The starting design was a 94-residue minibinder that laid three helices against a UPF0175 family protein from Cyanophyceae.

Target sequence: MTINVTFPEELLIATREEKSVFSRKVMIYTLGHLYQEGKISGGLVAKVLKCDLQTAYTILSEYGFSLIDYEQYEWELELETSKEIANKINNK

Starting binder sequence: MSEERVERILARFFSVIAYILEQNGDLFKKDSEGNPNVSPEEKESLKAALDALDREEDKLIELMENGELSPEEVRFYMKRARGVQHQLLKLLSQ

The two are predicted to dock like this:
Amino acid sequence: MTINVTFPEELLIATREEKSVFSRKVMIYTLGHLYQEGKISGGLVAKVLKCDLQTAYTILSEYGFSLIDYEQYEWELELETSKEIANKINNK
Amino acid sequence: MSEERVERILARFFSVIAYILEQNGDLFKKDSEGNPNVSPEEKESLKAALDALDREEDKLIELMENGELSPEEVRFYMKRARGVQHQLLKLLSQ
Repeated sequence: MTINVTFPEELLIATREEKSVFSRKVMIYTLGHLYQEGKISGGLVAKVLKCDLQTAYTILSEYGFSLIDYEQYEWELELETSKEIANKINNK
Repeated sequence: MSEERVERILARFFSVIAYILEQNGDLFKKDSEGNPNVSPEEKESLKAALDALDREEDKLIELMENGELSPEEVRFYMKRARGVQHQLLKLLSQ
């Protein structure tokens, strides 16, 4: 099932963008919000945007969704913590 | 039965994160120093890592849809993966 959404012309004029560009941005904002909430994966974003997974993550990052920049010590901590959690579950 | 399945999915999720971090540690370090040298073969491995992590996230979403994890729990677990995904993406964008 698909739905149609109507936007007032004033919004399109304010953005100074072609209708297709505007429509794509609305889709990206919607997908990015759902992704950020944990309701969908990057794979579904890629499917809807008709692009590969790397491109989907690039778009999400460019729009400010899921930006987490780790320092070196944070990578090392995440590695240790993830190993500990996995081992703890497997050793039950 | 569902408790064992949830635990298996979570264990694999964190194992995949740990594996990616361990296998790509040198590349992550080079990137933090500003000049990663990523070969085409390494890019293929990084793409595979992105795909693998995405598949693990799909499993968590399925658990949420089935009521076996809350949306808040899924968001918490996925936050752990998002730093890894961002770093993989930076390397692939070279």

Helix 1 of the binder followed the target's C-terminal helix, from W75 to K92. Helix 2 covered the target's K39 to G43, along with L53 and Y57, while helix 3 reached target residues Y35, Y57, I68, D69 and W75. All structures and binding effects described here were computed, and none was measured experimentally. Each mutant was compared with the parent sequence, meaning the best design up to that point.

## Mutant 1: L21N+Q85V

L21N+Q85V was predicted to diminish binding sharply, and no reliable complex emerged. In helix 1, L21 had rested against target W75, E78 and L79; in helix 3, Q85 had hydrogen-bonded to target Y35 and Y57. Asparagine offers less nonpolar surface and valine's side chain cannot hydrogen-bond, so either mutation could have been responsible.

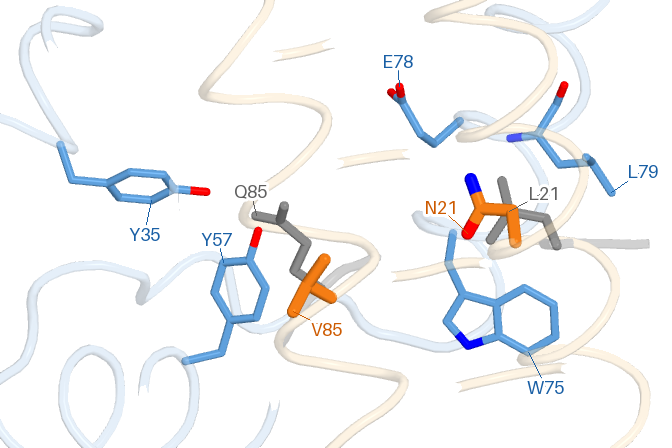
L21N+Q85V near target Y35, Y57, W75, E78 and L79, with old side chains in gray, new ones in orange and target residues in blue. In every panel, a dashed line is a polar contact in that particular model; the text follows the consensus of the predictions, so the two can differ.

## Mutant 2: K29R+E57M

Predicted affinity was essentially unchanged by K29R+E57M. Arginine in helix 1 made fuller contact with target Q72 than lysine had, while methionine in helix 2, like the glutamate before it, only grazed target Y35, S41 and Y57. The parent sequence was kept.

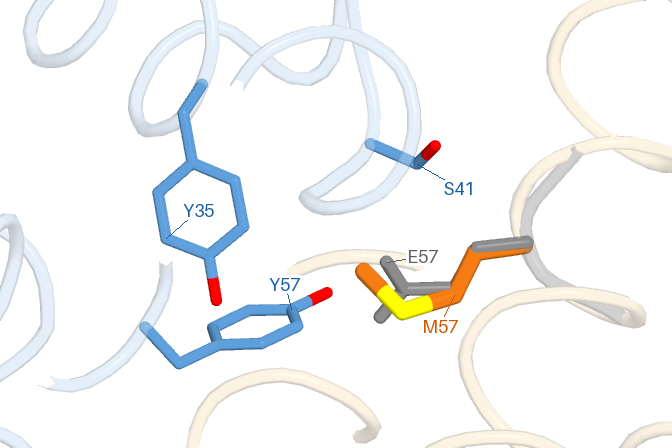
E57M beside target Y35, S41 and Y57.

## Mutant 3: A11L+R75N

A11L+R75N came out behind in the prediction. In helix 1, leucine traded alanine's contact with target I89 for A86 and N90. In helix 3, asparagine hydrogen-bonded to the backbone of target E37, a residue the arginine had leaned against. Binder D54 also lost its hydrogen bond to target Y57, suggesting that the pair shifted the fit.

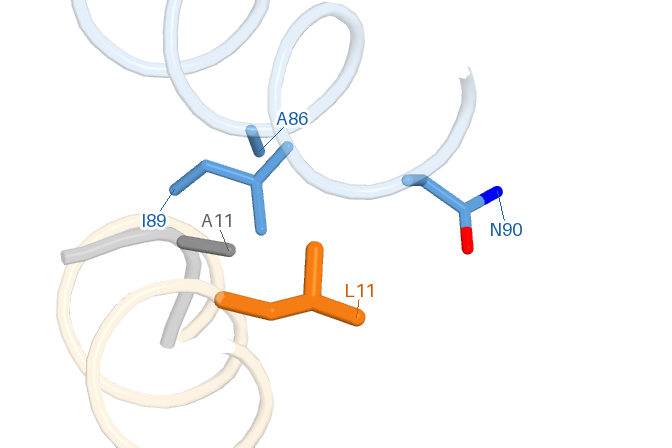
A11L with target A86, I89 and N90.

## Mutant 4: A18R+D54Q

With A18R+D54Q, predicted affinity was far lower and the binder's placement uncertain. A18 in helix 1 had sat just off target L79, S82 and K83, where arginine could bring crowding and charge repulsion. D54 in helix 2 had hydrogen-bonded to target Y57 and the backbone of G42 and G43, an arrangement a longer, neutral glutamine might not reproduce.

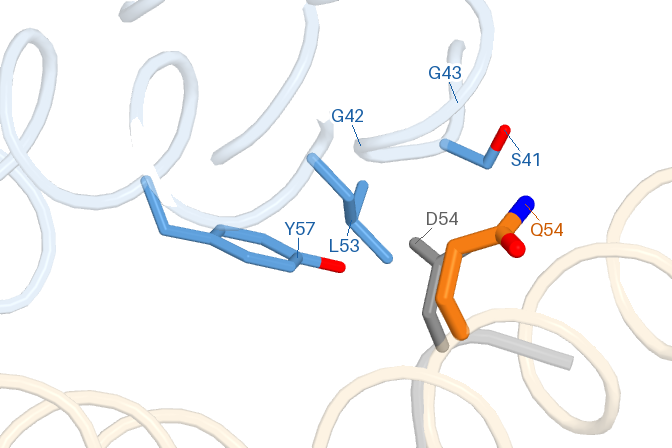
D54Q among target S41, G42, G43, L53 and Y57.

## Mutant 5: K90Q

K90Q scored about level with the parent sequence and was not retained. It removed a salt bridge from helix 3 to target D69, leaving only a glancing contact. The charge pair apparently contributed little, as is common where water competes for both partners.

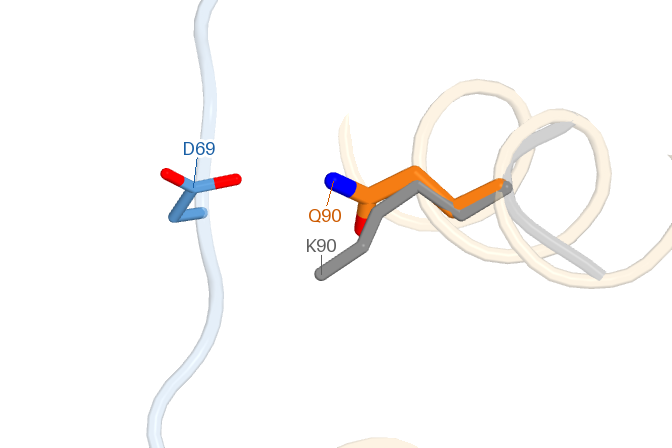
K90Q next to target D69.

## Mutant 6: F14T+R82K

F14T+R82K fell far behind in the prediction. Threonine in helix 1 still met target S82 and I85, and added A86, but had much less nonpolar surface to bury than phenylalanine. Lysine in helix 3 stayed against target Y35 without arginine's hydrogen bond to its backbone. Binder E7 also lost its salt bridge to target K92. The cost could not be assigned to either mutation alone.

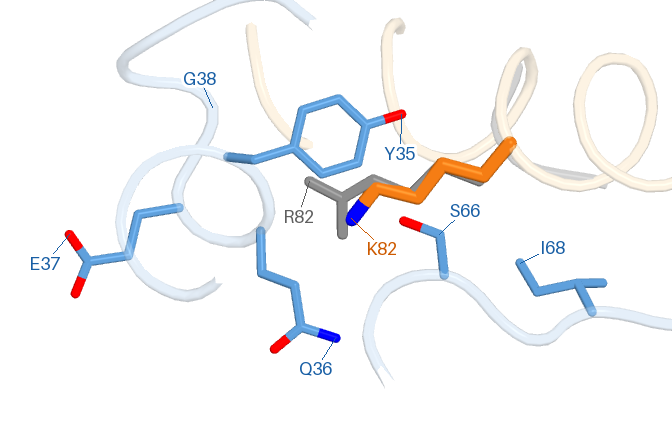
R82K near target Y35, Q36, S66 and I68.

## Mutant 7: G83A

G83A was predicted to boost binding. Glycine in helix 3 had hardly reached target I68, Y70 and W75, whereas alanine nestled against them. The added methyl group probably filled a small hydrophobic gap, and alanine also favors a helix more than glycine does. This mutant became the parent sequence.

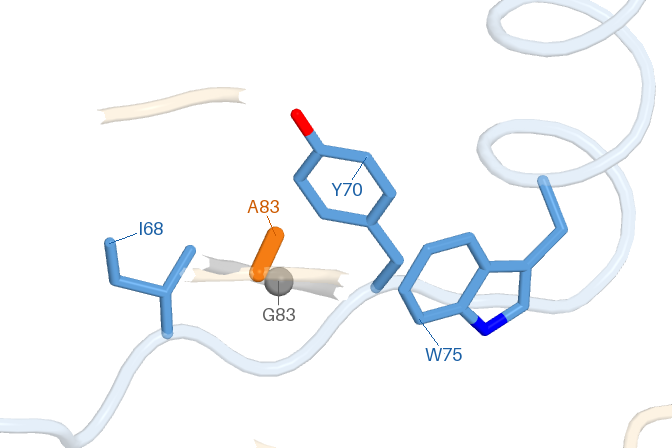
G83A with target I68, Y70 and W75.

## Mutant 8: E7D+R82Q

E7D+R82Q scored far above the parent sequence. In helix 1, aspartate kept the contact with target I89 and restored the salt bridge to K92, which was absent in the G83A model. In helix 3, glutamine gave up arginine's hydrogen bond to the target I40 backbone, kept the one to the Y35 backbone and added one to S66. The shorter side chains may have matched these partners better, though their effects were not separated. Both mutations were carried forward with G83A.

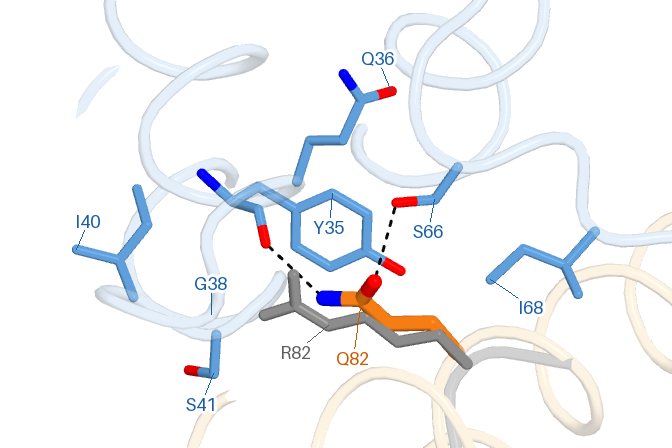
R82Q among target Y35, I40, S66 and I68.

## Mutant 9: K29N

K29N made no appreciable difference to predicted affinity and was set aside. In the parent sequence, this helix 1 lysine lay against target Q72; the shorter asparagine only brushed it. The contact seemed dispensable.

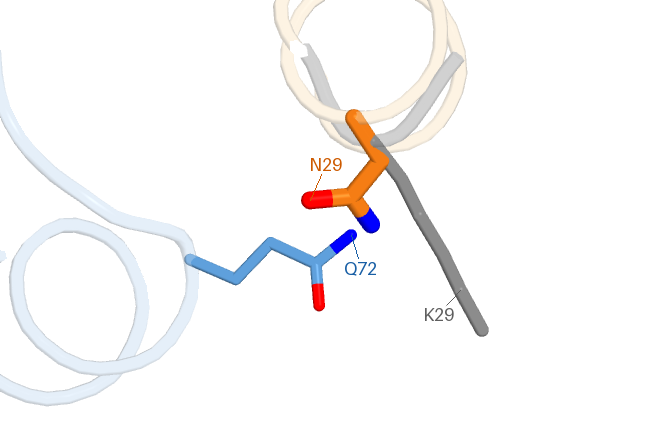
K29N beside target Q72.

## Mutant 10: S15N

The prediction for S15N roughly matched the parent sequence, which was kept. Serine in helix 1 skimmed target A86, and asparagine skimmed both A86 and N90. Neither polar side chain engaged the target firmly.

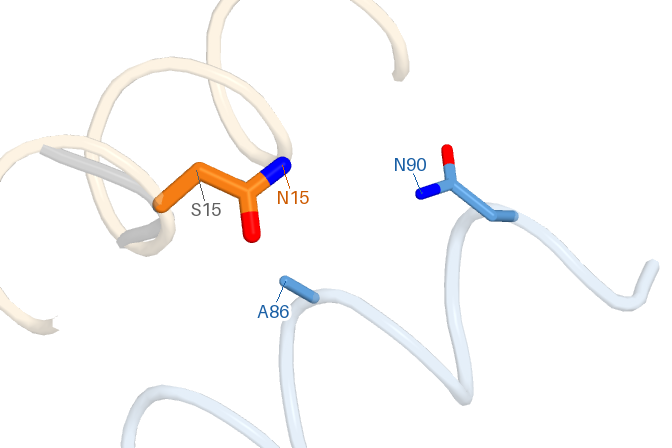
S15N near target A86 and N90.

## Mutant 11: K29S

K29S left predicted binding about the same and was not adopted. Serine replaced lysine's contact with a hydrogen bond to target Q72. A new hydrogen bond may gain little when both groups could otherwise bond to water.

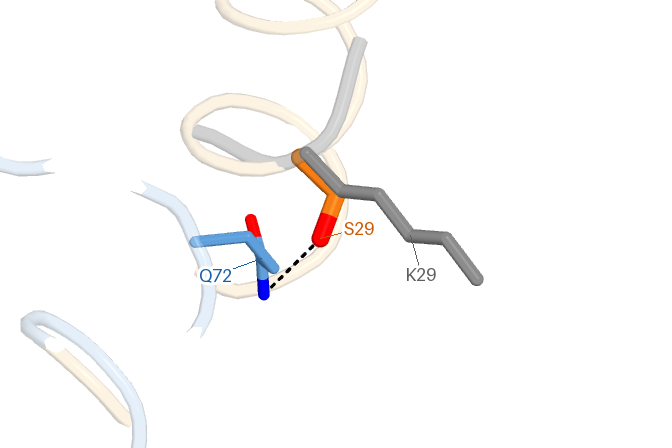
K29S and target Q72.

## Mutant 12: A18L

Predicted affinity was much lower for A18L. Leucine pressed against target S82 and K83, which alanine had scarcely touched. Along the same binder helix, A11 lost contact with target I89, I17 lost target S82, and E22 lost its salt bridge to target K83. The extra bulk probably displaced helix 1, consistent with the earlier mutant containing A18R.

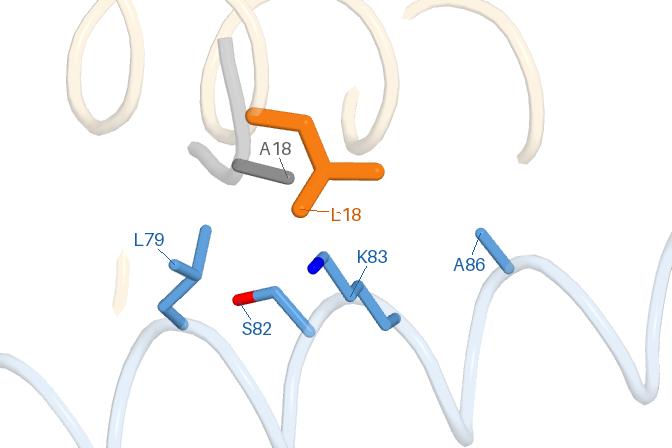
A18L facing target L79, S82, K83 and A86.

## Mutant 13: R80H

R80H scored below the parent sequence. Histidine in helix 3 touched and hydrogen-bonded to target E78, replacing arginine's salt bridge. Binder D54 and E57 also lost their hydrogen bonds to target Y57. A shorter, mostly neutral side chain probably complemented the glutamate less well.

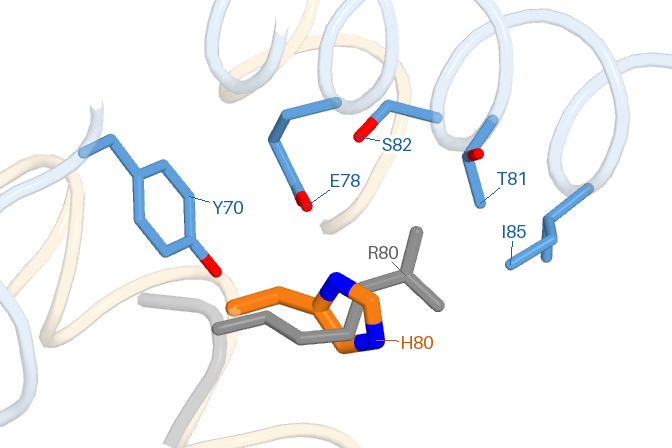
R80H near target Y70, E78, T81 and I85.

## Mutant 14: D7E+H86K

D7E+H86K was predicted to diminish binding greatly. Returning to glutamate broke the salt bridge with target K92. In helix 3, lysine formed a salt bridge to target D69 in place of histidine's hydrogen bond, and bonded to the L67 backbone, but lost the contact with I68. Either loss may have outweighed the new polar interactions.

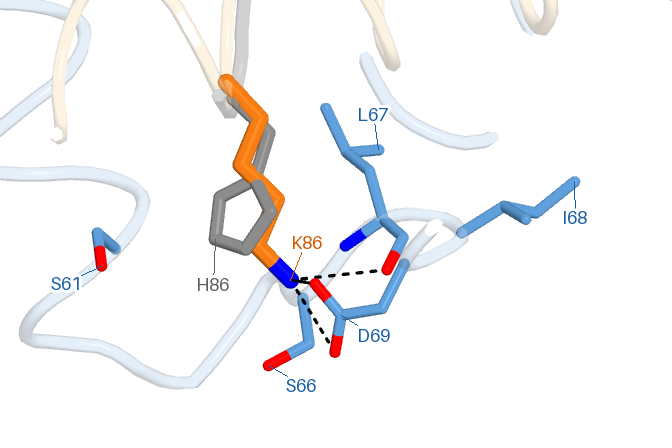
H86K along target S66, L67, I68 and D69.

## Mutant 15: A11G+F28L

In the prediction, A11G+F28L came out behind. Both mutations trimmed helix 1: glycine largely gave up alanine's contact with target I89, while leucine still met target W75 but lacked phenylalanine's ring. Binder Q82 also lost its hydrogen bond to target S66. Reduced nonpolar contact or a more flexible helix could explain the result.

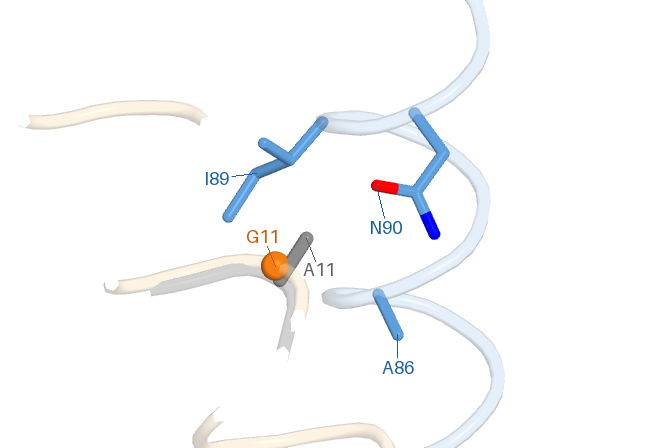
A11G opposite target A86, I89 and N90.

## Mutant 16: R75L

R75L scored on a par with the parent sequence and was not kept. Leucine lay against target E37 as arginine had, so positive charge seemed unnecessary here. This hinted that A11L caused the decline seen with A11L+R75N, although asparagine was never tested alone.

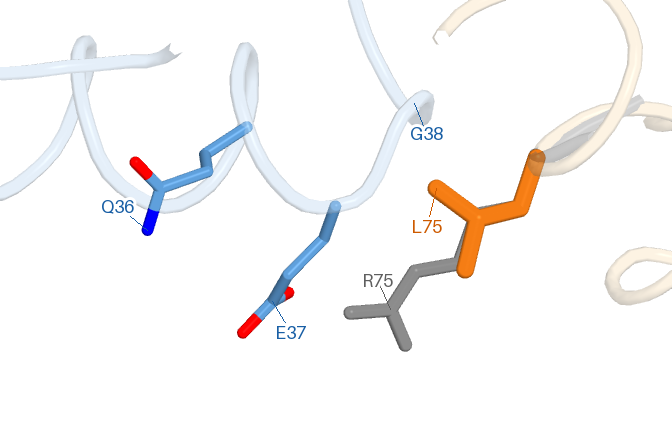
R75L beside target Q36, E37 and G38.

## Mutant 17: M78A

Predicted affinity held roughly steady with M78A, and the parent sequence stood. Shortening this helix 3 side chain nearly removed its contact with target G38. Binder Q85 gained a hydrogen bond to target Y35 while binder D54 lost one to target Y57, so small adjustments may have balanced out.

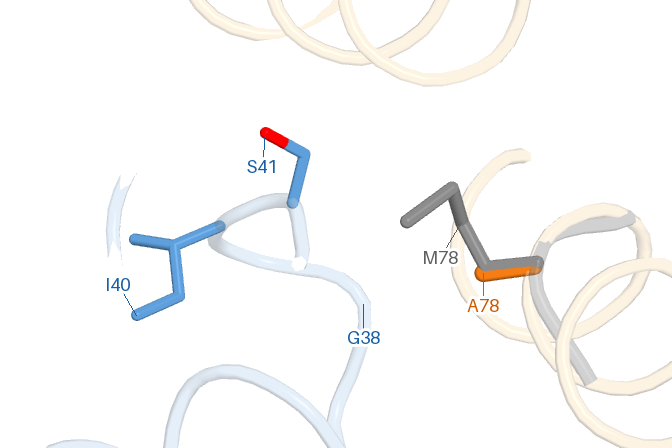
M78A near target G38, I40 and S41.

## Mutant 18: E22D

E22D had little effect on predicted binding and was not retained. Aspartate preserved the charge in helix 1 but drew back from target L79 and K83, losing the salt bridge to the latter. That charge pair, too, appeared optional.

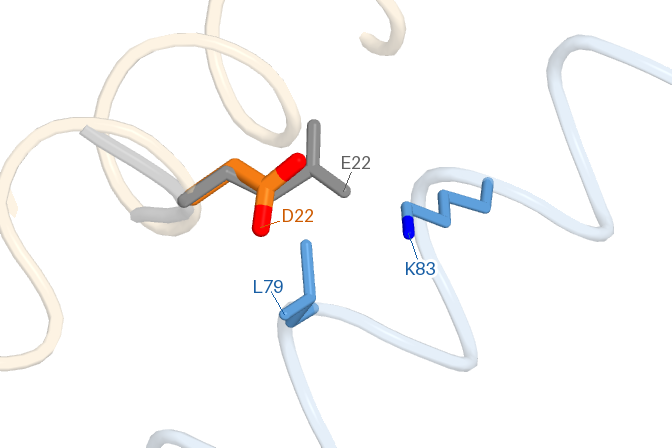
E22D with target L79 and K83.

## Mutant 19: L21P

For L21P, predicted affinity was lower. Leucine had covered target W75, E78 and L79, whereas proline made no consistent contact with the target. Proline can distort a helix, but the loss of leucine's nonpolar surface, shared with the earlier L21N mutation, was also a likely cause.

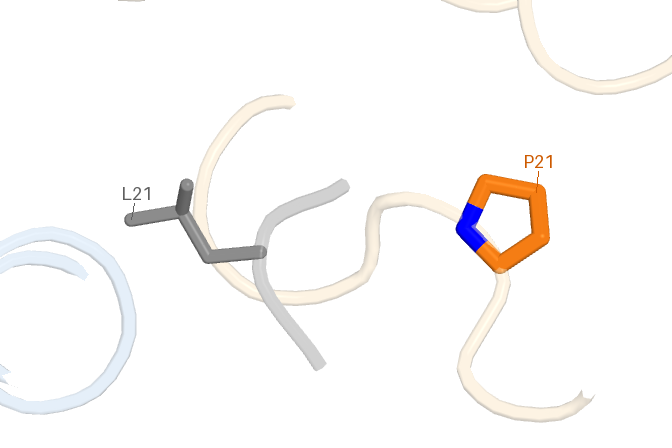
L21P with the old binder overlaid on the new pose, where no target residue lies close enough to be drawn.

## The final design

The best design was mutant 8, carrying E7D+R82Q+G83A. Its predicted affinity was far higher than that of the starting design, and its interface was modelled with confidence.

Final binder sequence: MSEERVDRILARFFSVIAYILEQNGDLFKKDSEGNPNVSPEEKESLKAALDALDREEDKLIELMENGELSPEEVRFYMKRAQAVQHQLLKLLSQ

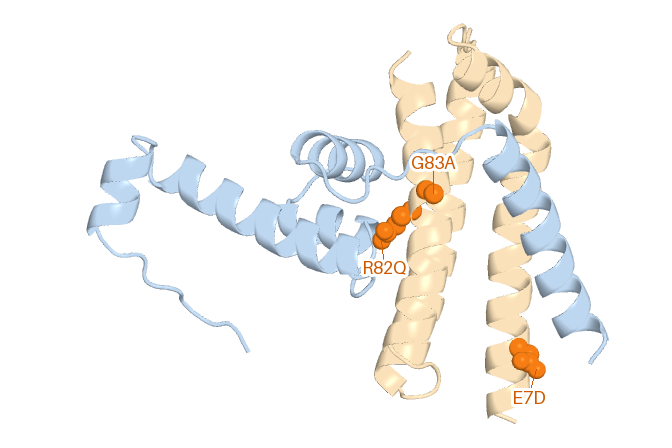
The final complex, with the target in pale blue, the binder in pale orange and the side chains that differ from the start as orange spheres.

## What the target wants from a binder

The predictions favored a close fit along the target's C-terminal helix: leucine at binder position 21 against target W75 and L79, alanine at binder 18 where space seemed tight, and arginine at binder 80 facing target E78. Alanine at binder 83 suited the gap beside target I68 and Y70 better than glycine.

Evidence from paired mutations was less certain. It favored binder D7 for the salt bridge to target K92, and binder Q82 for hydrogen bonds to target Y35 and S66. It also supported keeping the binder's small A11, aromatic F14 and F28, and hydrogen-bonding D54, Q85 and H86.

Binder positions 15, 22, 29, 57, 75, 78 and 90 tolerated the substitutions that were predicted to be neutral, and offered no clear gain. The predictions argued against bulk at binder 18, proline at 21 and loss of the charge at 80. Throughout, an added contact or hydrogen bond was no guarantee of higher predicted affinity; side chains sized to the available space were the better guide.